# Designing a minibinder against reverse rubrerythrin-2

The target was reverse rubrerythrin-2, or possibly one domain of it. Its binding site was a largely helical surface with an adjoining loop.

Target sequence: MSLIGLTKGTDLEQKIDEMWKGEAMAAAAYHAFAIVAEEKGLSQLSNELKKIAADEARHGGLYAALNGHTNLNLLETLSAMSNSEISAGEQIKELSKVIATLGFEDAAQAVKAAAEDESKHGKKLKELIEKYL

Starting minibinder, 92 residues: RKYKPKKGDLYEQWASFRNFQMKQIKFLVSIHKRGLKDGLGREAIVDPFAVLRDPDNYDELFDIFVDIEEATGSVDAAMDVVMKRIKELQAQ

Co-folded model of the target and the binder:
């Protein structure tokens, strides 16, 4: 039996929707706690918190799939996401320059790195689509 | 302007929110560039982000930006109106 959409249209739908959003928030929260741990010199704790964050993200994906939010064309979706990631990378890079001119150089560098990741994600998605889809 | 969650599959929800976020980033970058370009940031628009700290002003100015940019396809046209309104708000 497929897990896709099992809870969509049931009495559980609203609760499962809350759960996937809650798991997404938890994943980001554990990454934020990992930043704090790293700044305190607790690198092993930071790494373990990142592993927990990965589990929370996986749970969020499960709950979104249970509610049928993944009923979509994978090739078309990943292609569109690839283009969006590249465009976002350019826009977030411009935001990092604004942050720098406001005097927040460390934050600007972190945001610039995130923008570069967005661009890498877009390029990687194109490679993955060609290889597997 | 407030984000209105879109119903639909995961991509539709993601793309809707992402587009809203990108419009906000575009707006903030455009304000910054206009402050630098005009040179009036030292006199009339010294801290245009101070006006934006008021949520009501942010919402009004963002609405102006989005409405005009979408209707005309022109960031410059939208920003001409936004910057005029910022100057009015600063004069209050």
């Amino acid at each position: 039996m497929s897990l896709i959409g099992l809870t969509k249209g049931t009495d559980l739908e609203q609760k499962i929707d809350e759960m996937w959003k809650g798991e997404a928030m938890a994943a980001a929260a554990y990454h934020a706690f990992a930043i704090v741990a790293e700044e305190k010199g607790l690198s092993q704790l930071s790494n373990e918190l990142k592993k927990i964050a990965a589990d929370e993200a996986r749970h969020g994906g499960l709950y979104a799939a249970l509610n049928g939010h993944t009923n979509l064309n994978l090739l078309e979706t990943l292609s569109a996401m690839s283009n969006s990631e590249i465009s976002a990378g350019e826009q977030i890079k411009e935001l990092s320059k604004v942050i720098a001119t406001l005097g927040f150089e460390d934050a600007a560098q972190a945001v610039k790195a995130a923008a570069e990741d967005e661009s890498k994600h877009g390029k990687k998605l194109k490679e993955l689509i060609e290889k597997y889809l | 302007r407030k984000y209105k969650p879109k119903k639909g599959d995961l991509y539709e929800q993601w793309a809707s929110f992402r587009n809203f976020q990108m419009k906000q980033i575009k707006f903030l970058v455009s304000i910054h560039k206009r402050g630098l370009k005009d040179g009036l940031g030292r006199e009339a628009i010294v801290d245009p982000f101070a006006v934006l700290r008021d949520p009501d002003n942010y919402d009004e100015l963002f609405d102006i930006f989005v409405d005009i940019e979408e209707a005309t396809g022109s960031v410059d046209a939208a920003m001409d109106v936004v910057m005029k309104r910022i100057k009015e708000l600063q004069a209050q």

The binder's first helix lay along this site, from L10 beside the target's loop residue H69 to H32 beside the target's V98 and T101. Each design was made from, and compared with, the best so far, called the reference. All structures and outcomes came from computation rather than experiment.

## D9N

For D9N, the predicted call was no real difference. This binder loop residue rested against target L72 as either aspartate or asparagine, suggesting that its charge mattered little. Binder L10 also picked up target A64.

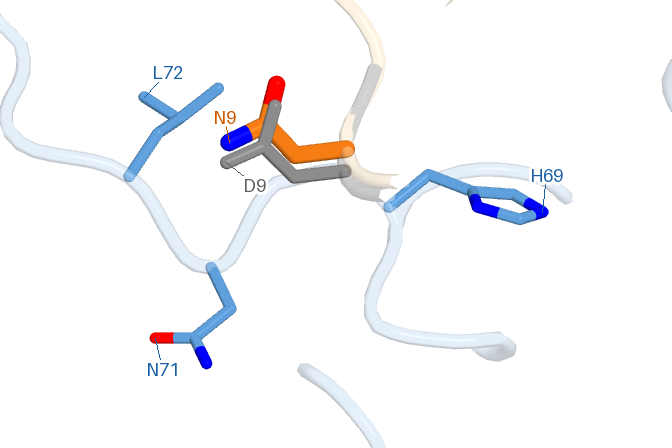
D9N near target H69, N71 and L72, with the old side chain gray, the new one orange and target residues blue. The close-ups each come from a single predicted structure, whose polar contacts are dashed; the discussion ignores those that don't recur across predictions.

## M22Q

Under M22Q, the modelled interface became neither stronger nor weaker. Methionine, midway along the first helix, touched target A88, Q91 and I92. The more polar glutamine kept only Q91, while binder L10 gained target A64.

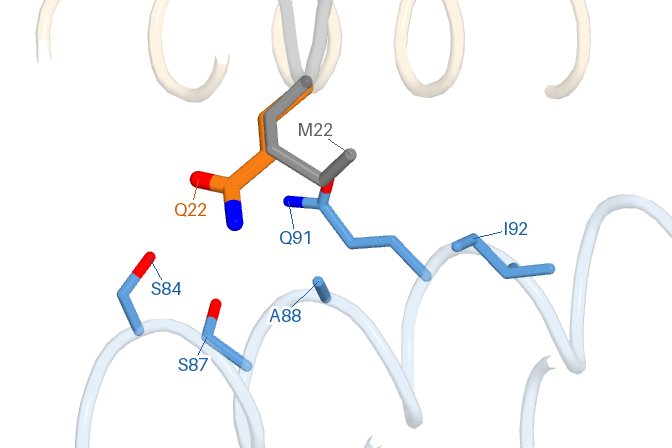
M22Q with target S84, S87, A88, Q91 and I92.

## Y11R

The Y11R variant's predicted engagement remained steady. Tyrosine, early in the first helix, covered target T77, A80 and M81, whereas arginine met only T77. The aromatic ring appeared dispensable in this setting.

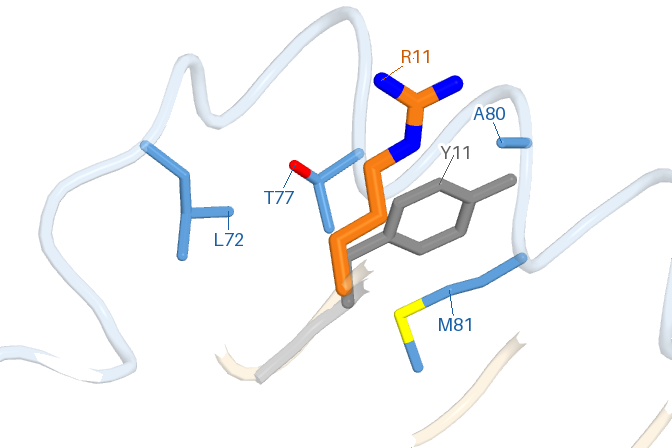
Y11R with target L72, T77, A80 and M81.

## L10F

For L10F, the computed affinity held steady. Phenylalanine preserved leucine's packing against target W20 and H69 and its backbone hydrogen bond with H69. The larger side chain also reached target A64, without evident benefit.

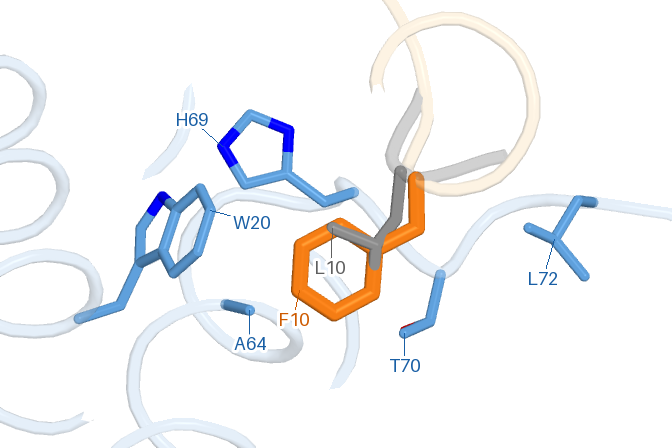
L10F with target W20, A64, H69, T70 and L72.

## K7N and K33R

For K7N with K33R, the prediction was little change. Binder loop position 7 made no lasting target contact in either form. On the first helix, K33 only grazed target E94, while arginine formed a salt bridge with it. Binder D9 also gained target H69, but the starting design remained the reference.

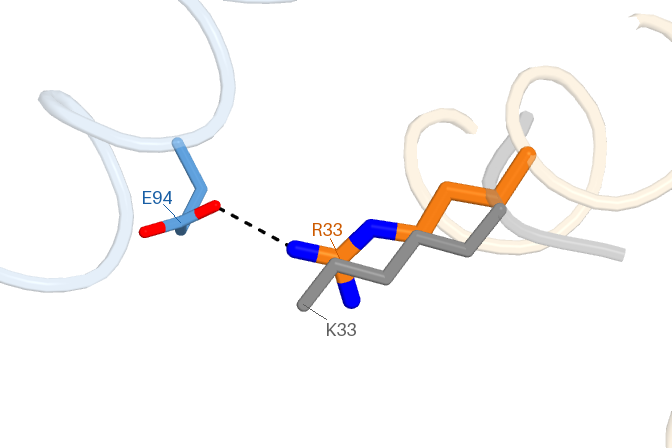
K33R beside target E94.

## I25F

Under I25F, the predicted interface became weaker. Isoleucine on the first helix had nestled against target Q91 and L95. With phenylalanine, the binder could not be placed reliably, perhaps because the ring fitted that space poorly.

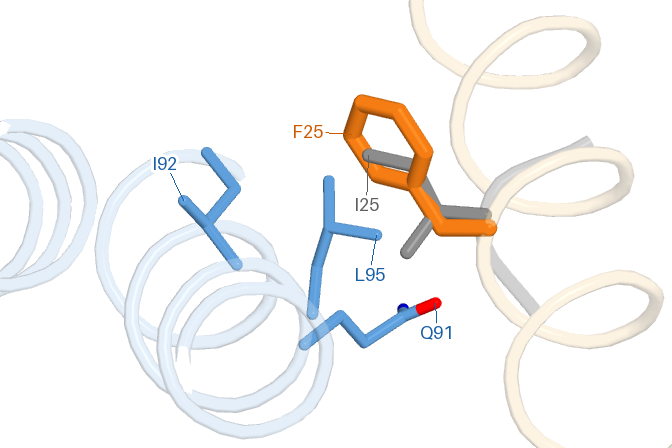
I25F with target Q91, I92 and L95.

## M22I

The M22I variant's engagement was expected to stay about level. Isoleucine retained target A88 and Q91 but lost I92, while binder V29 gained target L95. As with glutamine, losing I92 seemed tolerable.

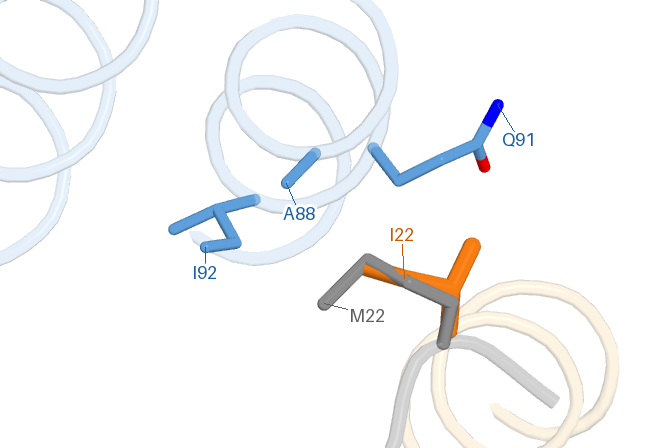
M22I with target A88, Q91 and I92.

## Q24E and K33R

For Q24E with K33R, the predicted affinity improved, and both mutations entered the reference. Position 24, on the first helix, had no persistent target contact before or after. Arginine again turned a glancing contact with target E94 into a salt bridge. Binder L10 gained target A64 and binder V29 gained target L95, although binder R18 lost its bridge to target E85.

The E94 bridge had brought no gain alongside K7N. Q24E may have acted indirectly, but neither mutation was tried alone, so the credit belonged to the pair.

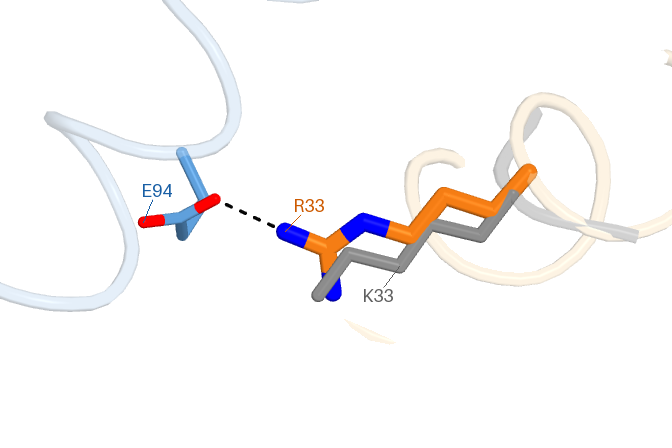
K33R beside target E94.

## I25M

For I25M, the computed call was worse. Isoleucine contacted target L95 in the reference, and methionine left the binder's placement uncertain. Since phenylalanine had also fared worse, isoleucine's compact, branched shape probably mattered beyond its hydrophobicity.

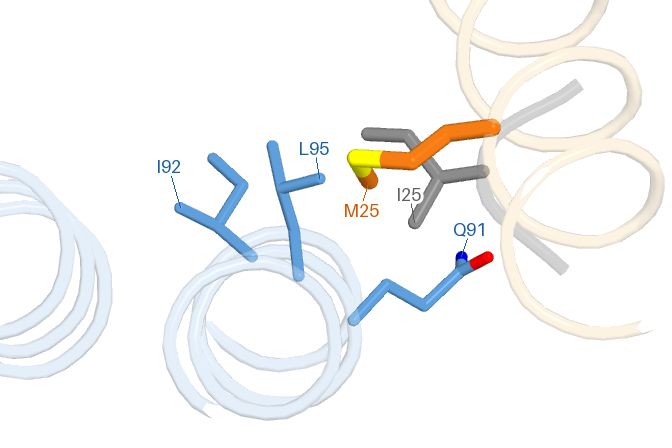
I25M with target Q91, I92 and L95.

## D9L

Under D9L, the modelled interface became stronger, and the mutation was carried forward. Aspartate had touched target H69 and L72, whereas leucine lay against H69 and N71. Binder L10 gained target T70, and the backbones of binder L10 and Y11 formed hydrogen bonds to target N71.

Removing the charge with asparagine had done little earlier. Leucine's nonpolar bulk may therefore have been what settled this segment against the target loop.

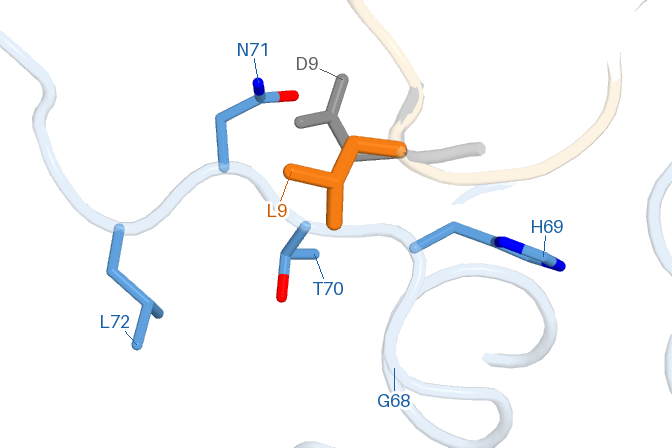
D9L with target G68, H69, T70, N71 and L72.

## G8S

The G8S variant's predicted engagement faded. Both residues made a backbone hydrogen bond to target H69, so the contacts did not explain the decline. The binder loop may have needed a conformation more accessible to glycine.

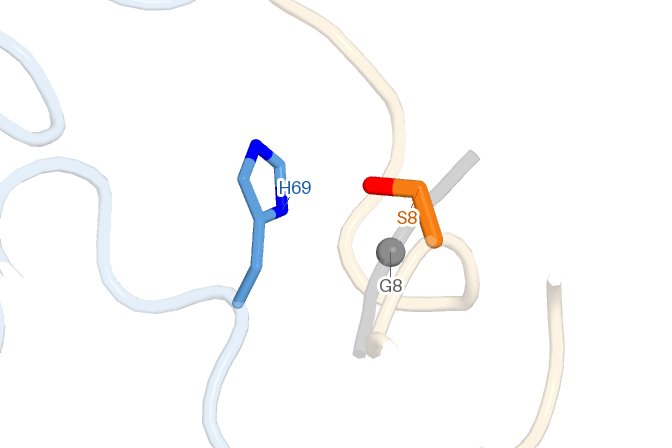
G8S beside target H69.

## H32W

For H32W, the computed affinity declined. Histidine, late in the first helix, touched target V98 and hydrogen-bonded to T101. Tryptophan kept these interactions and added packing against T101. The contacts left the loss unexplained, though the larger ring may have been awkward to accommodate.

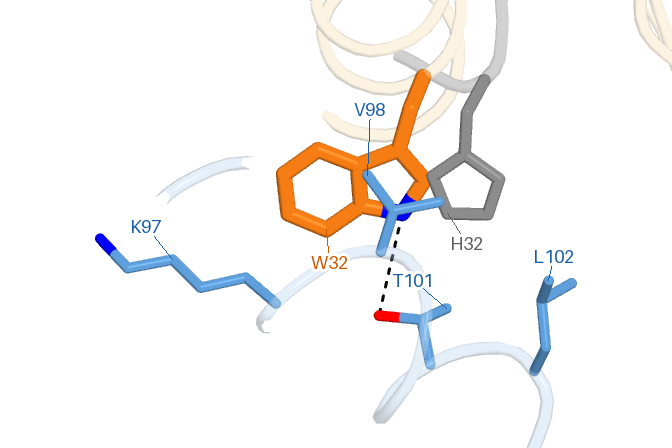
H32W with target K97, V98, T101 and L102.

## E12T

For E12T, the predicted outcome was far worse. Glutamate, early in the first helix, had hydrogen-bonded to target N71, while the shorter threonine held no stable contact. Binder L10 also lost its packing with target A64 and T70 and its backbone bond to N71. Glutamate's reach apparently helped secure the neighbouring contacts.

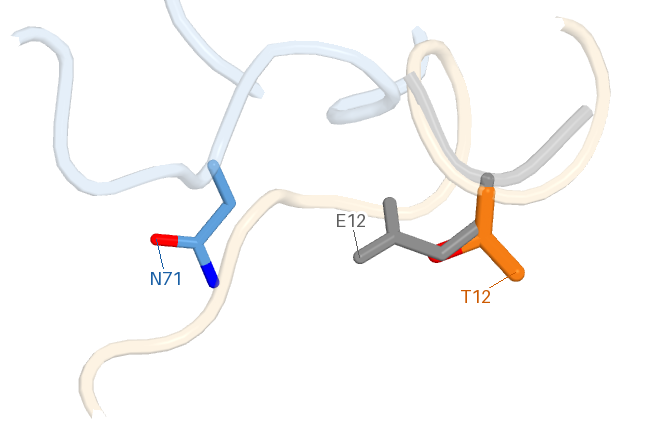
E12T beside target N71.

## P48I

Under P48I, the modelled interface became much stronger, and this design became the reference. Neither residue at this position in the second helix made sustained contact with the target. Elsewhere, binder L28 gained target L95 and binder H32 gained packing with target K97 and T101, while binder V29 lost target V98.

The effect was presumably indirect. Proline lacks the backbone NH used in helical hydrogen bonds, so replacing it may have improved the helix and how it supported the binding face.

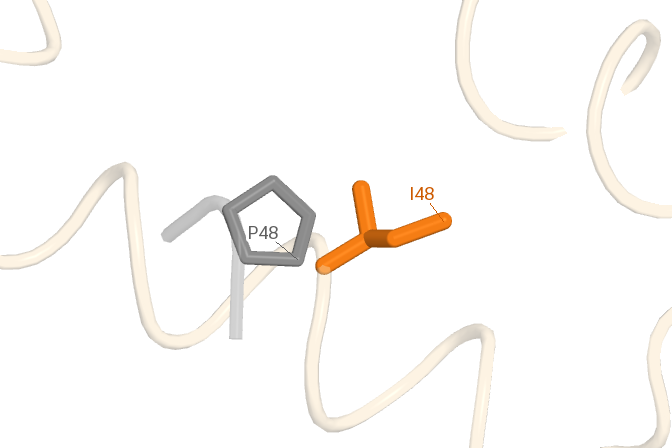
P48I, with no target residue close enough to be drawn.

## L28I

The L28I variant's computed engagement remained steady, and leucine was retained. The contact made by this first-helix position shifted from target L95 to V98, plausibly an even exchange of hydrophobic partners.

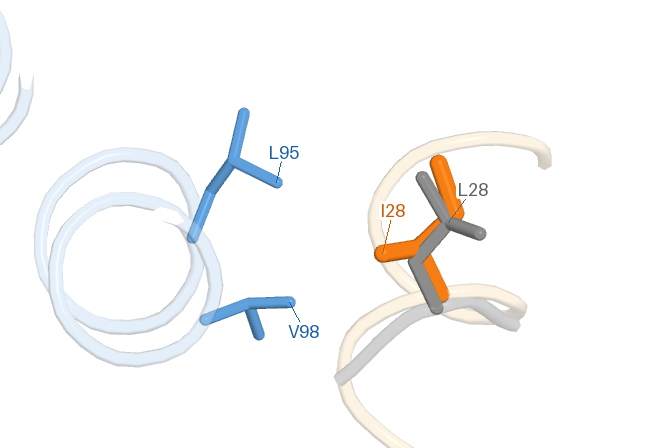
L28I with target L95 and V98.

## L9S

For L9S, the predicted affinity declined. Serine only brushed target H69 and N71, where leucine had packed, and binder L10, Y11 and E12 lost their hydrogen bonds to N71. This supported the idea that nonpolar bulk at position 9 helped align the nearby polar groups.

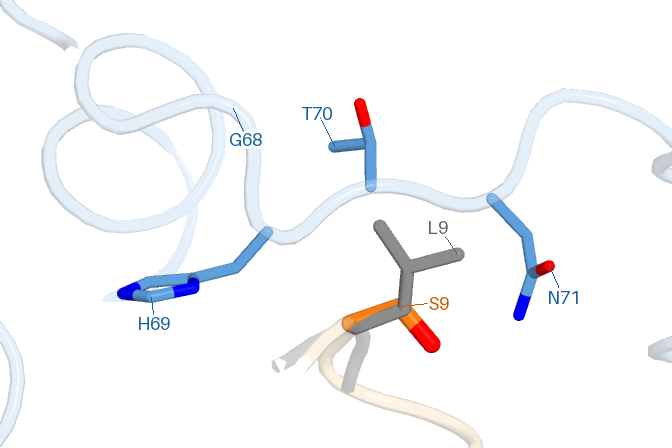
L9S with target G68, H69, T70 and N71.

## G8S and F49Y

For G8S with F49Y, the computed call was far worse. Binder position 8 kept its backbone bond to target H69. On the second helix, F49 had covered target V98 and L102, but tyrosine kept only L102. Binder L10, Y11 and E12 lost their hydrogen bonds to target N71, while target L102 gained packing from binder H32 and a bond from binder R42 to its backbone.

G8S alone had been unfavorable in an earlier reference. Tyrosine's hydroxyl may also have suited the hydrophobic patch poorly, but its share could not be separated.

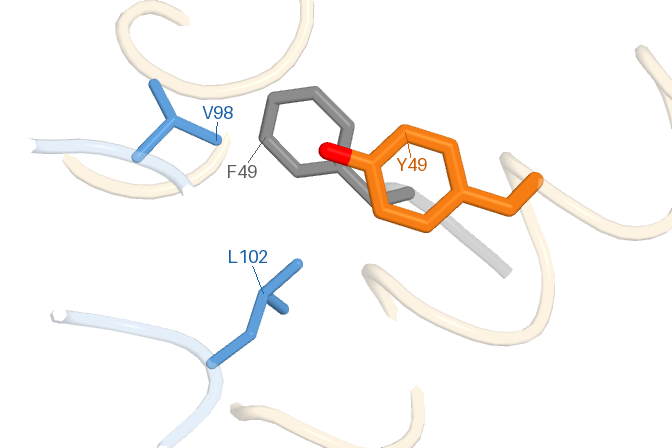
F49Y with target V98 and L102.

## W14S

Under W14S, the predicted interface became much weaker. Tryptophan on the first helix had lain against target M81 and S84, and serine maintained no target contact. Target N71 also lost packing from binder L9 and backbone bonds from binder L10 and Y11. The large ring probably anchored this end of the helix.

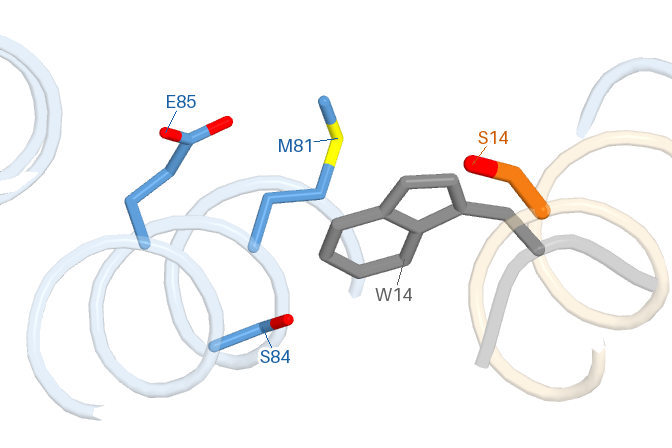
W14S with target M81, S84 and E85.

## The final design

The best design carried D9L, Q24E, K33R and P48I. It was predicted to be far better than the start, with a confidently modelled interface.

Final sequence: RKYKPKKGLLYEQWASFRNFQMKEIKFLVSIHRRGLKDGLGREAIVDIFAVLRDPDNYDELFDIFVDIEEATGSVDAAMDVVMKRIKELQAQ

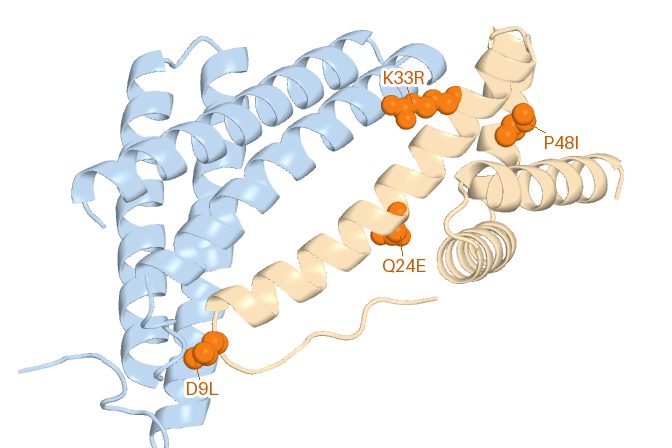
The final complex, with the target pale blue, the binder pale orange and side chains that differ from the start as orange spheres.

## What this target wanted from a binder

At the target's H69 and N71, the predictions favored binder glycine at 8, nonpolar leucine at 9 and hydrogen-bonding glutamate at 12. The binder backbone at 10 and 11 completed this network, with a hydrophobic side chain at 10 facing target W20.

Along the target's helices, they favored a large aromatic at binder position 14, branched isoleucine at 25 and histidine over tryptophan at 32. In the final model, binder R18 paired with target E85 and E118, and binder F49 covered target V98 and L102. Binder R33, favored together with E24, paired with target E94. Away from the interface, isoleucine was strongly preferred to proline at binder position 48.

Binder positions 10, 11, 22 and 28 tolerated the substitutions tried. The predictions argued against serine at 8, 9 or 14, threonine at 12, phenylalanine or methionine at 25, and G8S combined with F49Y. Above all, they favored preserving the hydrogen bonds to target N71, which were disrupted in each of the largest declines.